# Substitutions in an antibody against Streptococcus arsenate reductase

The antibody Fv studied here covers a patch of Streptococcus arsenate reductase where a β-strand lies beside a helix. The strand offers backbone groups, hydrophobic side chains and acidic ones, while the helix mixes small nonpolar residues with polar and basic ones.

Target: MMYVFLGKNVAQNRELAQMLTQFQLEFELLTYDDIDETILNFCMAHTNDCFDLLTDRLQDYRSRSDISYSELCQLILSDVEKHIKFPLVIKDDVVYAGLTNAEARSLLLPKKVRFMLSRQYLSKSYHVMMARKKVS

Starting antibody: VH: EVQLVQSGAEVKKPGSSVKVSCKASGGTVKKHITSWVRQAPGQGLEWMGAILDSESITNYAQKFQGRVTITADESTSTAYMELSSLRSEDTAVYYCARKELTESYFPYWGQGTLVTVSS VL: NFMLTQPHSVSESPGKTVTISCTRSSGSITSKYVQWYQQRPGSAPTTVIYENDKRPSGVPDRFSGSIDSSSNSASLTISGLKTEDEADYYCQSYYGSGFGQVFGGGTKLTVL

The two are predicted to dock like this:
Amino acid sequence: MMYVFLGKNVAQNRELAQMLTQFQLEFELLTYDDIDETILNFCMAHTNDCFDLLTDRLQDYRSRSDISYSELCQLILSDVEKHIKFPLVIKDDVVYAGLTNAEARSLLLPKKVRFMLSRQYLSKSYHVMMARKKVS
Amino acid sequence: EVQLVQSGAEVKKPGSSVKVSCKASGGTVKKHITSWVRQAPGQGLEWMGAILDSESITNYAQKFQGRVTITADESTSTAYMELSSLRSEDTAVYYCARKELTESYFPYWGQGTLVTVSS
Amino acid sequence: NFMLTQPHSVSESPGKTVTISCTRSSGSITSKYVQWYQQRPGSAPTTVIYENDKRPSGVPDRFSGSIDSSSNSASLTISGLKTEDEADYYCQSYYGSGFGQVFGGGTKLTVL
């Protein structure tokens, strides 16, 4: 199951949701308002570096030694929309924060769909290479 | 406490288009979905499509893909459903329904709009 | 997409109990929540059950919903039938982005 937490960027939200719908993926749409302490702790536990979830607003805290995990979580929760990178996607217990469209196509689509797209690209590249060899 | 008021009944000729409006009053600032469901005389409910209004994210039933267009205007709290290339079998009552994005059912329904397609 | 299949009609006497089934054609009935709608002639549908077994405010507790994984079906049960329960009933589930919908064919409930 895939959960998609939308931020405030309307164009980015639309583009992601349209791509997932176009490939008939199953997902649930949520927002930053639905991120509570339970969901945040899940995301933190499933991320090797929790600052990968966070916007530039909180990156300075990476080098701080005077803040606890609990204090950082409360800071994040004080303004989730501004502190977490969106869209935030949870797919099969893997957390993706702030995906670009290219990253979403690479990481969220089923392996079968990604393989088909890759084969089309490789086929085009092969024909170009063979054409260049014949000319040279 | 949301009320949905739809545009009035319409009589259309085959091959034309119809655009039904659905205006909400007493709404919320939360993200919401407007869904369109039709019911032909003596028939069951048929889902046509839906929109996440603020994002203009649409999902259309396969049967209506290419003929239906659903839009929303947040400044007037109004959603629209346009069905093109009308046929006699498109004669139905067209309902809009609305829910908050995270709700699991549609608590608010419009009164329905009868669209009659006849030559 | 999947289909939801309901009996065309059911009937029962006032005070008795009726069960309306809703069978999913492909994929598991448990993969998405099931809603139940009641529709009286000339009116828009209203929700009587959501999230498989929950009632909206104002719906009497004689309406109940259940899921049976072994038959891949949902059921609406109405106990203590009243003549006002005579209506069409539709099951509904979601697919895709969580707002693509499938309705069952509908069941006409007659209270004799």
């Amino acid at each position: 199951m895939m959960y998609v937490f939308l931020g405030k960027n309307v164009a980015q939200n639309r583009e992601l949701a349209q791509m997932l719908t176009q490939f008939q993926l199953e997902f649930e749409l949520l927002t930053y308002d639905d991120i509570d302490e339970t969901i945040l702790n899940f995301c933190m536990a499933h991320t090797n570096d929790c600052f990968d979830l966070l916007t530039d607003r909180l990156q300075d805290y990476r080098s701080r030694s005077d803040i606890s995990y609990s204090e950082l979580c409360q800071l994040i929760l004080s303004d989730v929309e501004k502190h977490i990178k969106f869209p935030l996607v949870i797919k099969d217990d893997v957390v993706y924060a702030g995906l670009t469209n290219a990253e979403a196509r690479s990481l969220l689509l089923p392996k079968k769909v990604r393989f088909m797209l890759s084969r089309q690209y490789l086929s085009k590249s092969y024909h170009v290479m063979m054409a260049r060899k014949k000319v040279s | 406490e949301v009320q949905l008021v739809q545009s009035g009944a319409e009589v259309k000729k085959p091959g034309s288009s119809v655009k039904v409006s659905c205006k909400a009053s007493g709404g919320t600032v939360k993200k919401h979905i407007t869904s369109w469901v039709r019911q032909a005389p003596g028939q069951g409910l048929e889902w046509m499509g839906a929109i996440l209004d603020s994002e203009s994210i649409t999902n259309y039933a396969q049967k209506f893909q290419g003929r239906v267009t659903i839009t929303a205007d947040e400044s007037t709290s109004t959603a629209y459903m346009e069905l093109s290339s009308l046929r006699s079998e498109d004669t139905a009552v067209y309902y809009c329904a609305r829910k908050e994005l995270t709700e699991s059912y549609f608590p608010y329904w419009g009164q329905g709009t009868l669209v009659t397609v006849s030559s | 997409n999947f289909m939801l299949t309901q009996p065309h009609s059911v009937s029962e006497s006032p005070g008795k109990t009726v069960t309306i089934s809703c069978t999913r054609s492909s994929g598991s009935i448990t993969s998405k929540y099931v809603q139940w709608y009641q529709q009286r002639p000339g009116s828009a549908p209203t929700t009587v059950i959501y999230e498989n077994d929950k009632r909206p405010s104002g719906v009497p507790d004689r309406f109940s919903g259940s899921i049976d994984s072994s038959s891949n079906s949902a059921s609406l049960t109405i106990s203590g039938l009243k003549t006002e329960d005579e209506a069409d009933y539709y099951c509904q589930s979601y697919y895709g982005s969580g707002f693509g919908q499938v309705f069952g064919g509908g069941t006409k409930l007659t209270v004799l």

All structures and binding effects are predictions, not measurements, and may be mistaken.

Antibody residues are marked VH or VL and numbered sequentially along each chain; unmarked residues belong to the target. Initially, CDR-H2 meets the helix from V10 to A17, while other loops line the strand from E26 to T31. Each step modifies the working design, the best so far.

## Step 1: VH K31N

VH K31, in CDR-H1, rests against T31. What happens with a shorter, neutral asparagine?

Result: The variant underperforms in silico and is dropped. Its contacts cannot be modelled reliably; lysine's reach may matter in this setting.

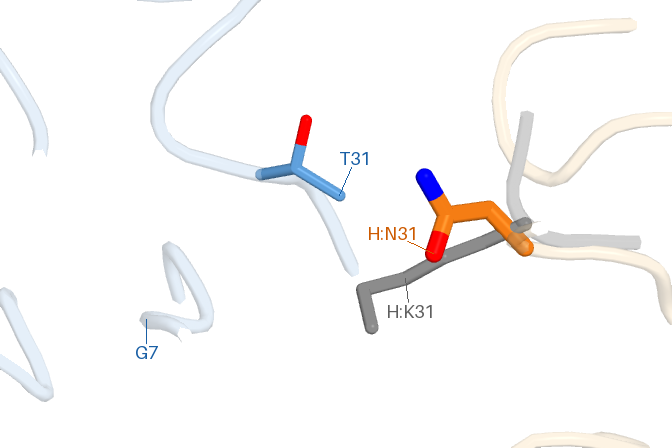
VH K31N overlaid on the earlier pose near G7 and T31, with the old side chain gray, the new orange and target residues blue. Dashes in these pictures mark polar contacts in a single prediction; only those that persist from model to model count as bonds in the text.

## Step 2: VH K31N + VH E55D + VL Y95G

VH K31 contacts T31, and VL Y95 in CDR-L3 grazes E26. VH E55 in CDR-H2 touches V10 and hydrogen-bonds to N13 and, through its own backbone, R14. How does shortening all three fare?

Result: Binding is predicted to weaken, so the starting design stays. No dependable structure emerges, and the loss cannot be assigned to one substitution.

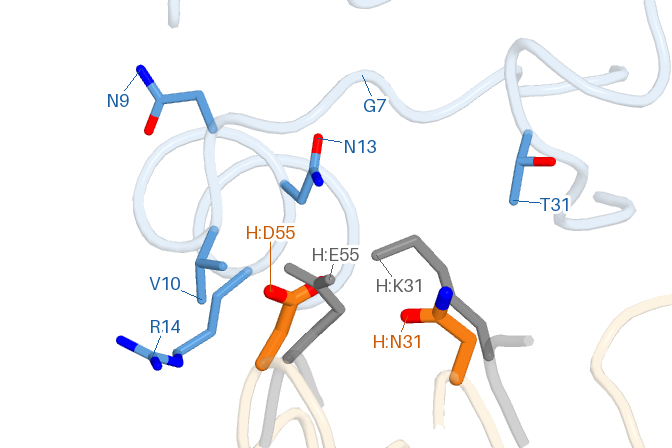
VH E55D and VH K31N overlaid on the earlier pose near N13, R14 and T31.

## Step 3: VL S97N

VL S97, in CDR-L3, lies against F27. What follows when its hydroxyl gives way to an amide?

Result: The variant outperforms in silico and becomes the working design. Asparagine still touches F27. Its larger polar side chain may fit the ring more snugly, though the unchanged partner leaves the gain unexplained.

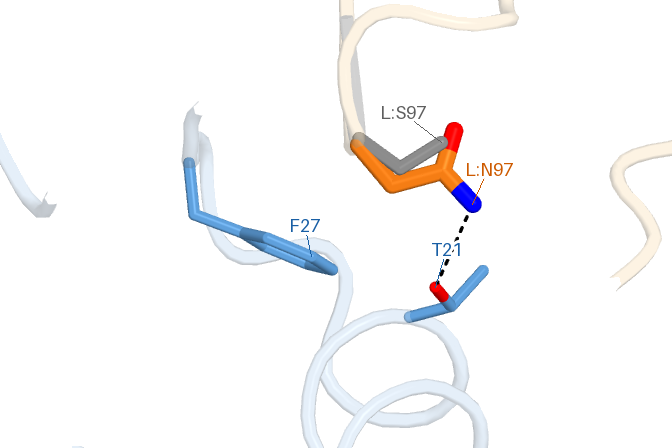
VL S97N beside T21 and F27.

## Step 4: VH K30R + VH E55Q + VH P107A

VH K30 in CDR-H1 and VH P107 in CDR-H3 make no lasting target contact, whereas VH E55 engages V10, N13 and R14. What does replacing them together do?

Result: Predicted binding weakens sharply, and the set is discarded. With its placement uncertain, effects on loop shape cannot be separated from the loss of charge.

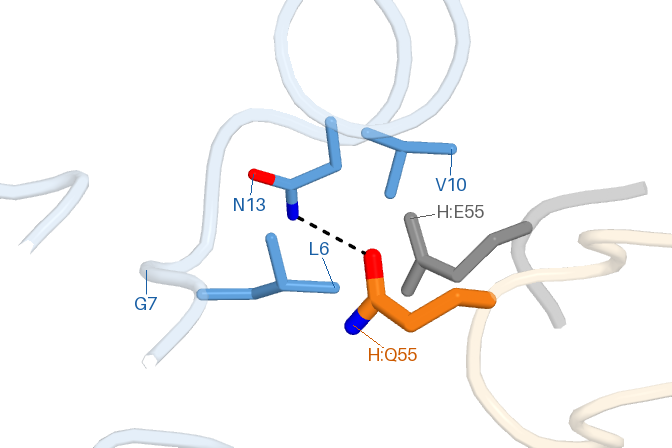
VH E55Q near V10 and N13.

## Step 5: VL N97V

VL N97 sits against F27. How does hydrophobic valine compare beside this aromatic ring?

Result: It underperforms in silico by a wide margin, and asparagine stays. No reliable pose is found. Valine branches close to the backbone and lacks a polar group, either of which might unsettle the loop.

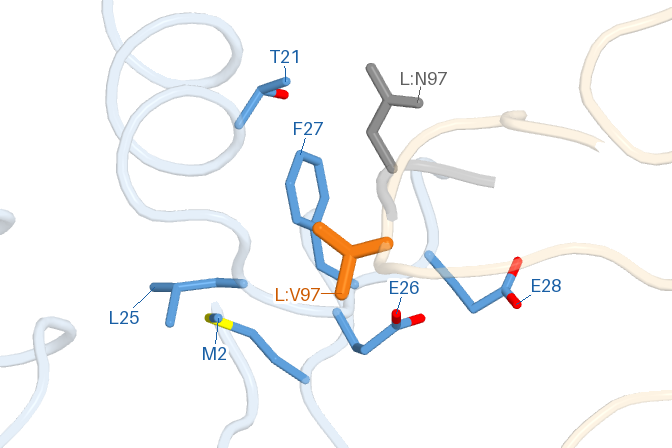
VL N97V superimposed on the earlier pose near T21 and F27.

## Step 6: VH E55Q

VH E55 contacts V10, N13 and R14. What does glutamine, similar in size but uncharged, do alone?

Result: It is predicted to weaken binding and is not kept. The new contacts are unclear; with these neighbours, the loop may prefer a carboxylate.

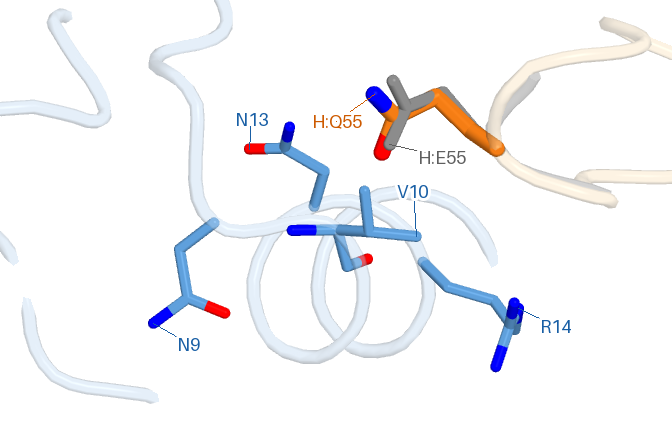
VH E55Q placed on the earlier pose beside V10, N13 and R14.

## Step 7: VL N97D

VL N97 meets F27 with a neutral side chain. What if it keeps its shape but gains a negative charge?

Result: Aspartate greatly underperforms in silico, yields no trustworthy pose and is rejected. Repulsion from nearby E26 and E28 is plausible. Taken with serine and valine, this suggests a position suited to uncharged polar residues.

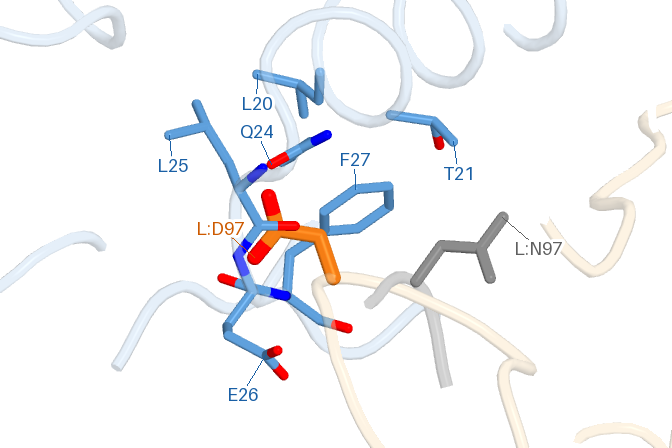
VL N97D overlaid on the earlier pose near E26 and F27.

## Step 8: VH K31N

VH K31 still leans on T31. How does asparagine fare now that VL N97 is present?

Result: Predicted binding weakens greatly, so lysine remains. The complex again cannot be placed with confidence, leaving the larger penalty unexplained.

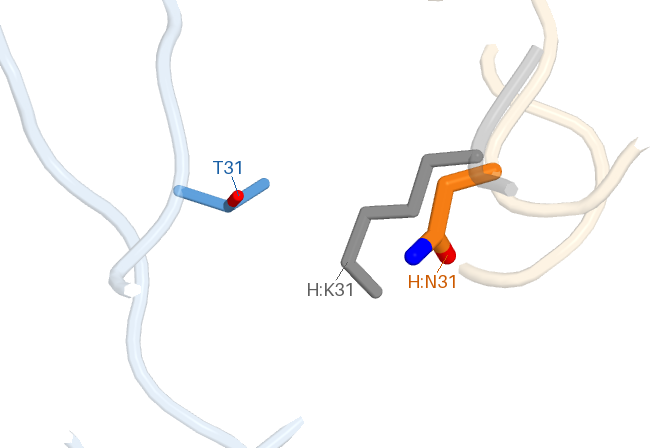
VH K31N superimposed on the earlier pose beside T31.

## Step 9: VL Y95F

VL Y95 only brushes E26. What does removing its hydroxyl do?

Result: Predicted binding is essentially unchanged, and tyrosine is retained. Phenylalanine makes the same marginal contact, suggesting that the hydroxyl contributes little.

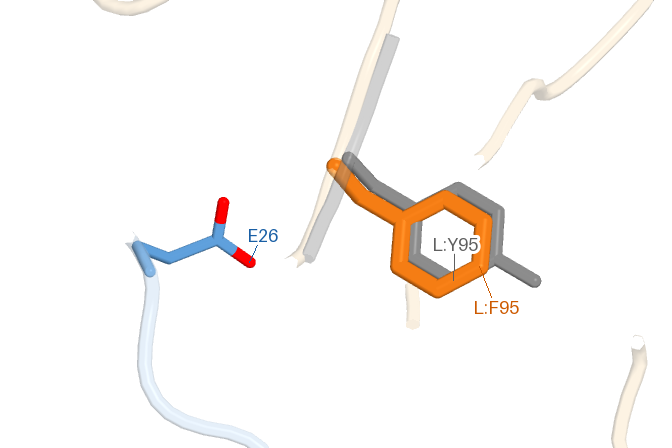
VL Y95F beside E26.

## Step 10: VH I57H

VH I57, in CDR-H2, nestles against R14 and A17. How does a polar ring compare?

Result: Histidine underperforms heavily in silico and is dropped. Its contacts are uncertain, but isoleucine probably better matches the methyl of A17 and the hydrocarbon stem of R14.

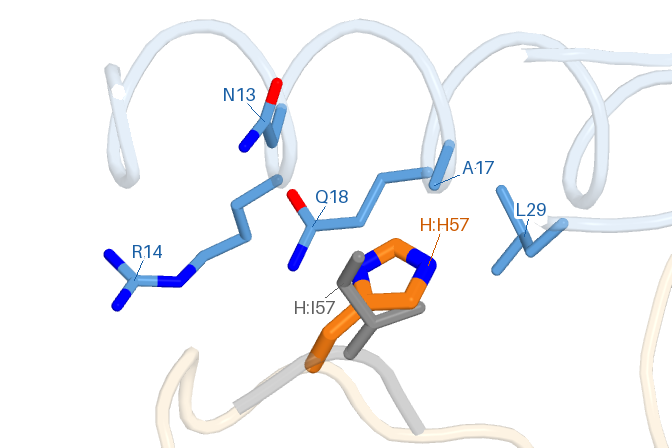
VH I57H placed on the earlier pose near R14 and A17.

## Step 11: VH L52Y + VH E55Y + VL G98W

VH L52 in CDR-H2 skims L6 and L29, and VH E55 engages V10, N13 and R14. VL G98 in CDR-L3 shares a backbone-to-backbone hydrogen bond with F27. What happens when all three become aromatic?

Result: The combination is predicted to weaken binding severely and is set aside. No credible pose emerges. The added bulk may crowd the interface, but no single substitution can be blamed.

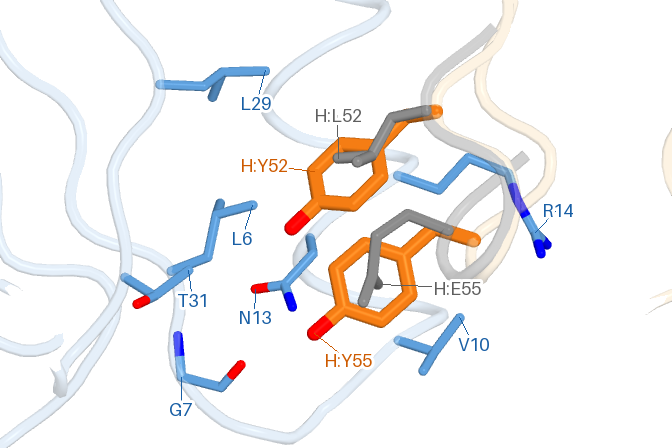
VH E55Y and VH L52Y overlaid on the earlier pose near L6, N13 and L29.

## Step 12: VL Y95I

VL Y95 makes only glancing contact with E26. What if a branched aliphatic side chain replaces the ring?

Result: The two designs perform about equally in silico, so tyrosine stays. Isoleucine has no persistent target contact, and both the VL G96 backbone bond to E26 and the VL N97 contact with F27 disappear. Why these losses cost so little is unclear.

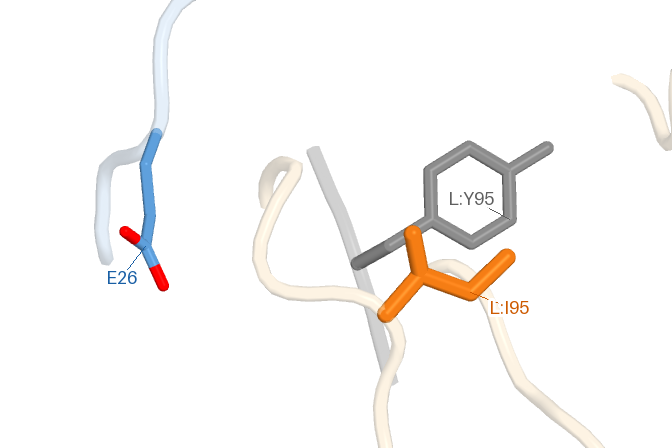
VL Y95I near E26.

## Step 13: VH S56T

VH S56, in CDR-H2, lightly touches R14. What does one extra methyl group do?

Result: Threonine falls far behind in predicted binding and is not adopted. Without a dependable structure the cause is uncertain, but this part of the loop may have little room for branching.

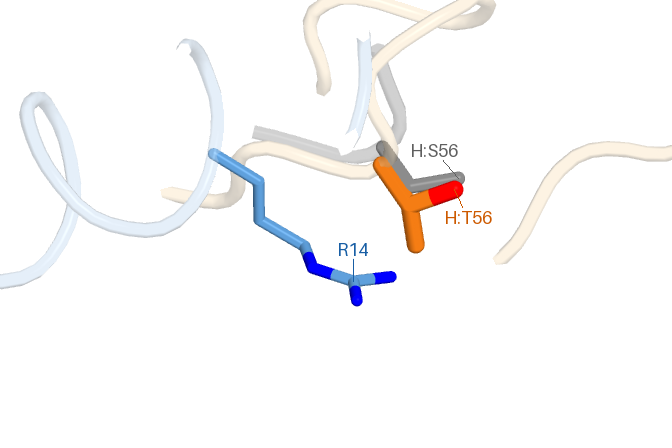
VH S56T beside R14.

## Step 14: VL G98N

VL G98 pairs its backbone with that of F27. What follows from giving it an amide side chain?

Result: The substitution is predicted to strengthen binding and joins the working design. VL N98 lies against E28 and L29 and hydrogen-bonds to the L29 backbone. Elsewhere, VH I57 gains contact with N13, while VL G96 loses its bond to E26. The amide probably helps by satisfying an exposed backbone group while covering more of the strand.

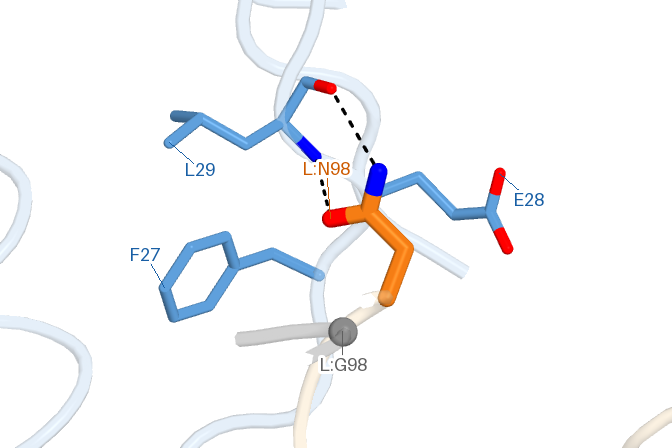
VL G98N alongside F27, E28 and L29.

## Step 15: VH L52F + VH E55Q + VH S56G

VH L52 grazes L6 and L29, VH E55 hydrogen-bonds to N13 and R14, and VH S56 brushes R14. How does this reworking of CDR-H2 fare?

Result: It outperforms in silico by a large margin, and all three substitutions are carried forward. VH F52 presses against L29 and T31, VH Q55 keeps both hydrogen bonds, and VH G56 still barely reaches R14. The ring may fill space over the strand while glycine relaxes the loop, though neither is tested alone. Since VH E55Q underperforms by itself in step 6, its effect may depend on context or be outweighed here.

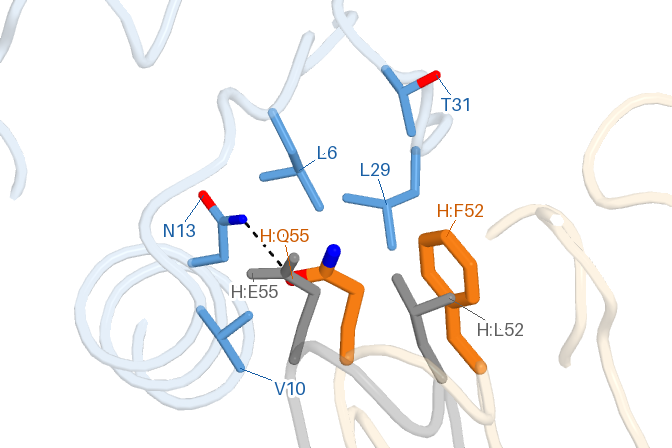
VH E55Q and VH L52F near N13, L29 and T31.

## Step 16: VH K31N

VH K31 now touches T31 and D33, hydrogen-bonds to T31 and forms a salt bridge with D34. What does asparagine do in this setting?

Result: Predicted binding holds about level, and lysine is kept. VH N31 hydrogen-bonds to T31 and D33, while VH K30 gains a salt bridge with D33. These contacts may offset the lost bridge to D34.

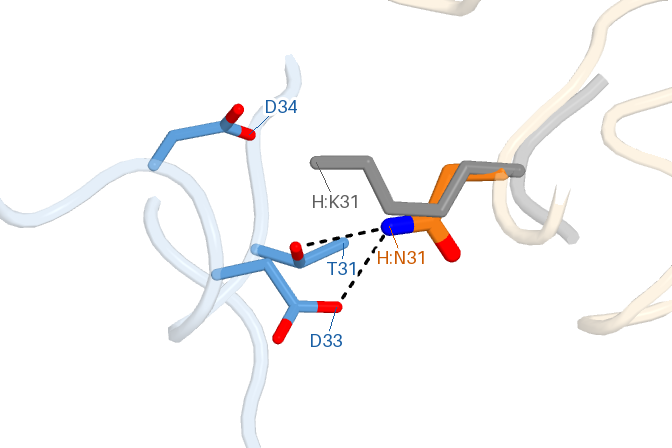
VH K31N beside T31, D33 and D34.

## The final design and what the target wants

The best design carries VH L52F + VH E55Q + VH S56G + VL S97N + VL G98N. It far outperforms the start in silico, with a confidently modelled interface.

Final antibody: VH: EVQLVQSGAEVKKPGSSVKVSCKASGGTVKKHITSWVRQAPGQGLEWMGAIFDSQGITNYAQKFQGRVTITADESTSTAYMELSSLRSEDTAVYYCARKELTESYFPYWGQGTLVTVSS VL: NFMLTQPHSVSESPGKTVTISCTRSSGSITSKYVQWYQQRPGSAPTTVIYENDKRPSGVPDRFSGSIDSSSNSASLTISGLKTEDEADYYCQSYYGNNFGQVFGGGTKLTVL

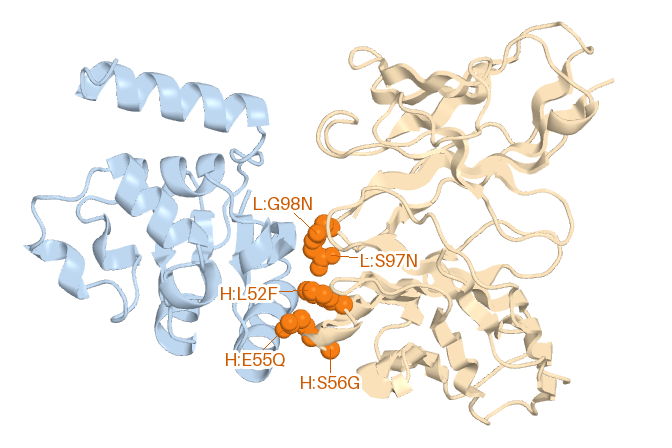
The final complex, with the target pale blue, the antibody pale orange and the substituted side chains as orange spheres.

Along the strand, the predictions favor neutral amides at VL 97 and VL 98 for F27 through L29, with VL G96 pairing backbones with F27. Hydrophobic residues cover the leucines: VH F52 and VL F99 on L29, and VH L101 on L30. Lysine at VH 31 suits T31 and the acidic D33 and D34; asparagine matches it only in the final background.

At the helix, they favor aliphatic VH I57 and a hydrogen-bonding partner for N13 at VH 55, with glutamine supported only alongside VH F52 and VH G56. VL 95 tolerates phenylalanine or isoleucine. The predictions argue against valine or aspartate at VL 97, threonine at VH 56, histidine at VH 57, and simultaneous large aromatics at VH 52, VH 55 and VL 98.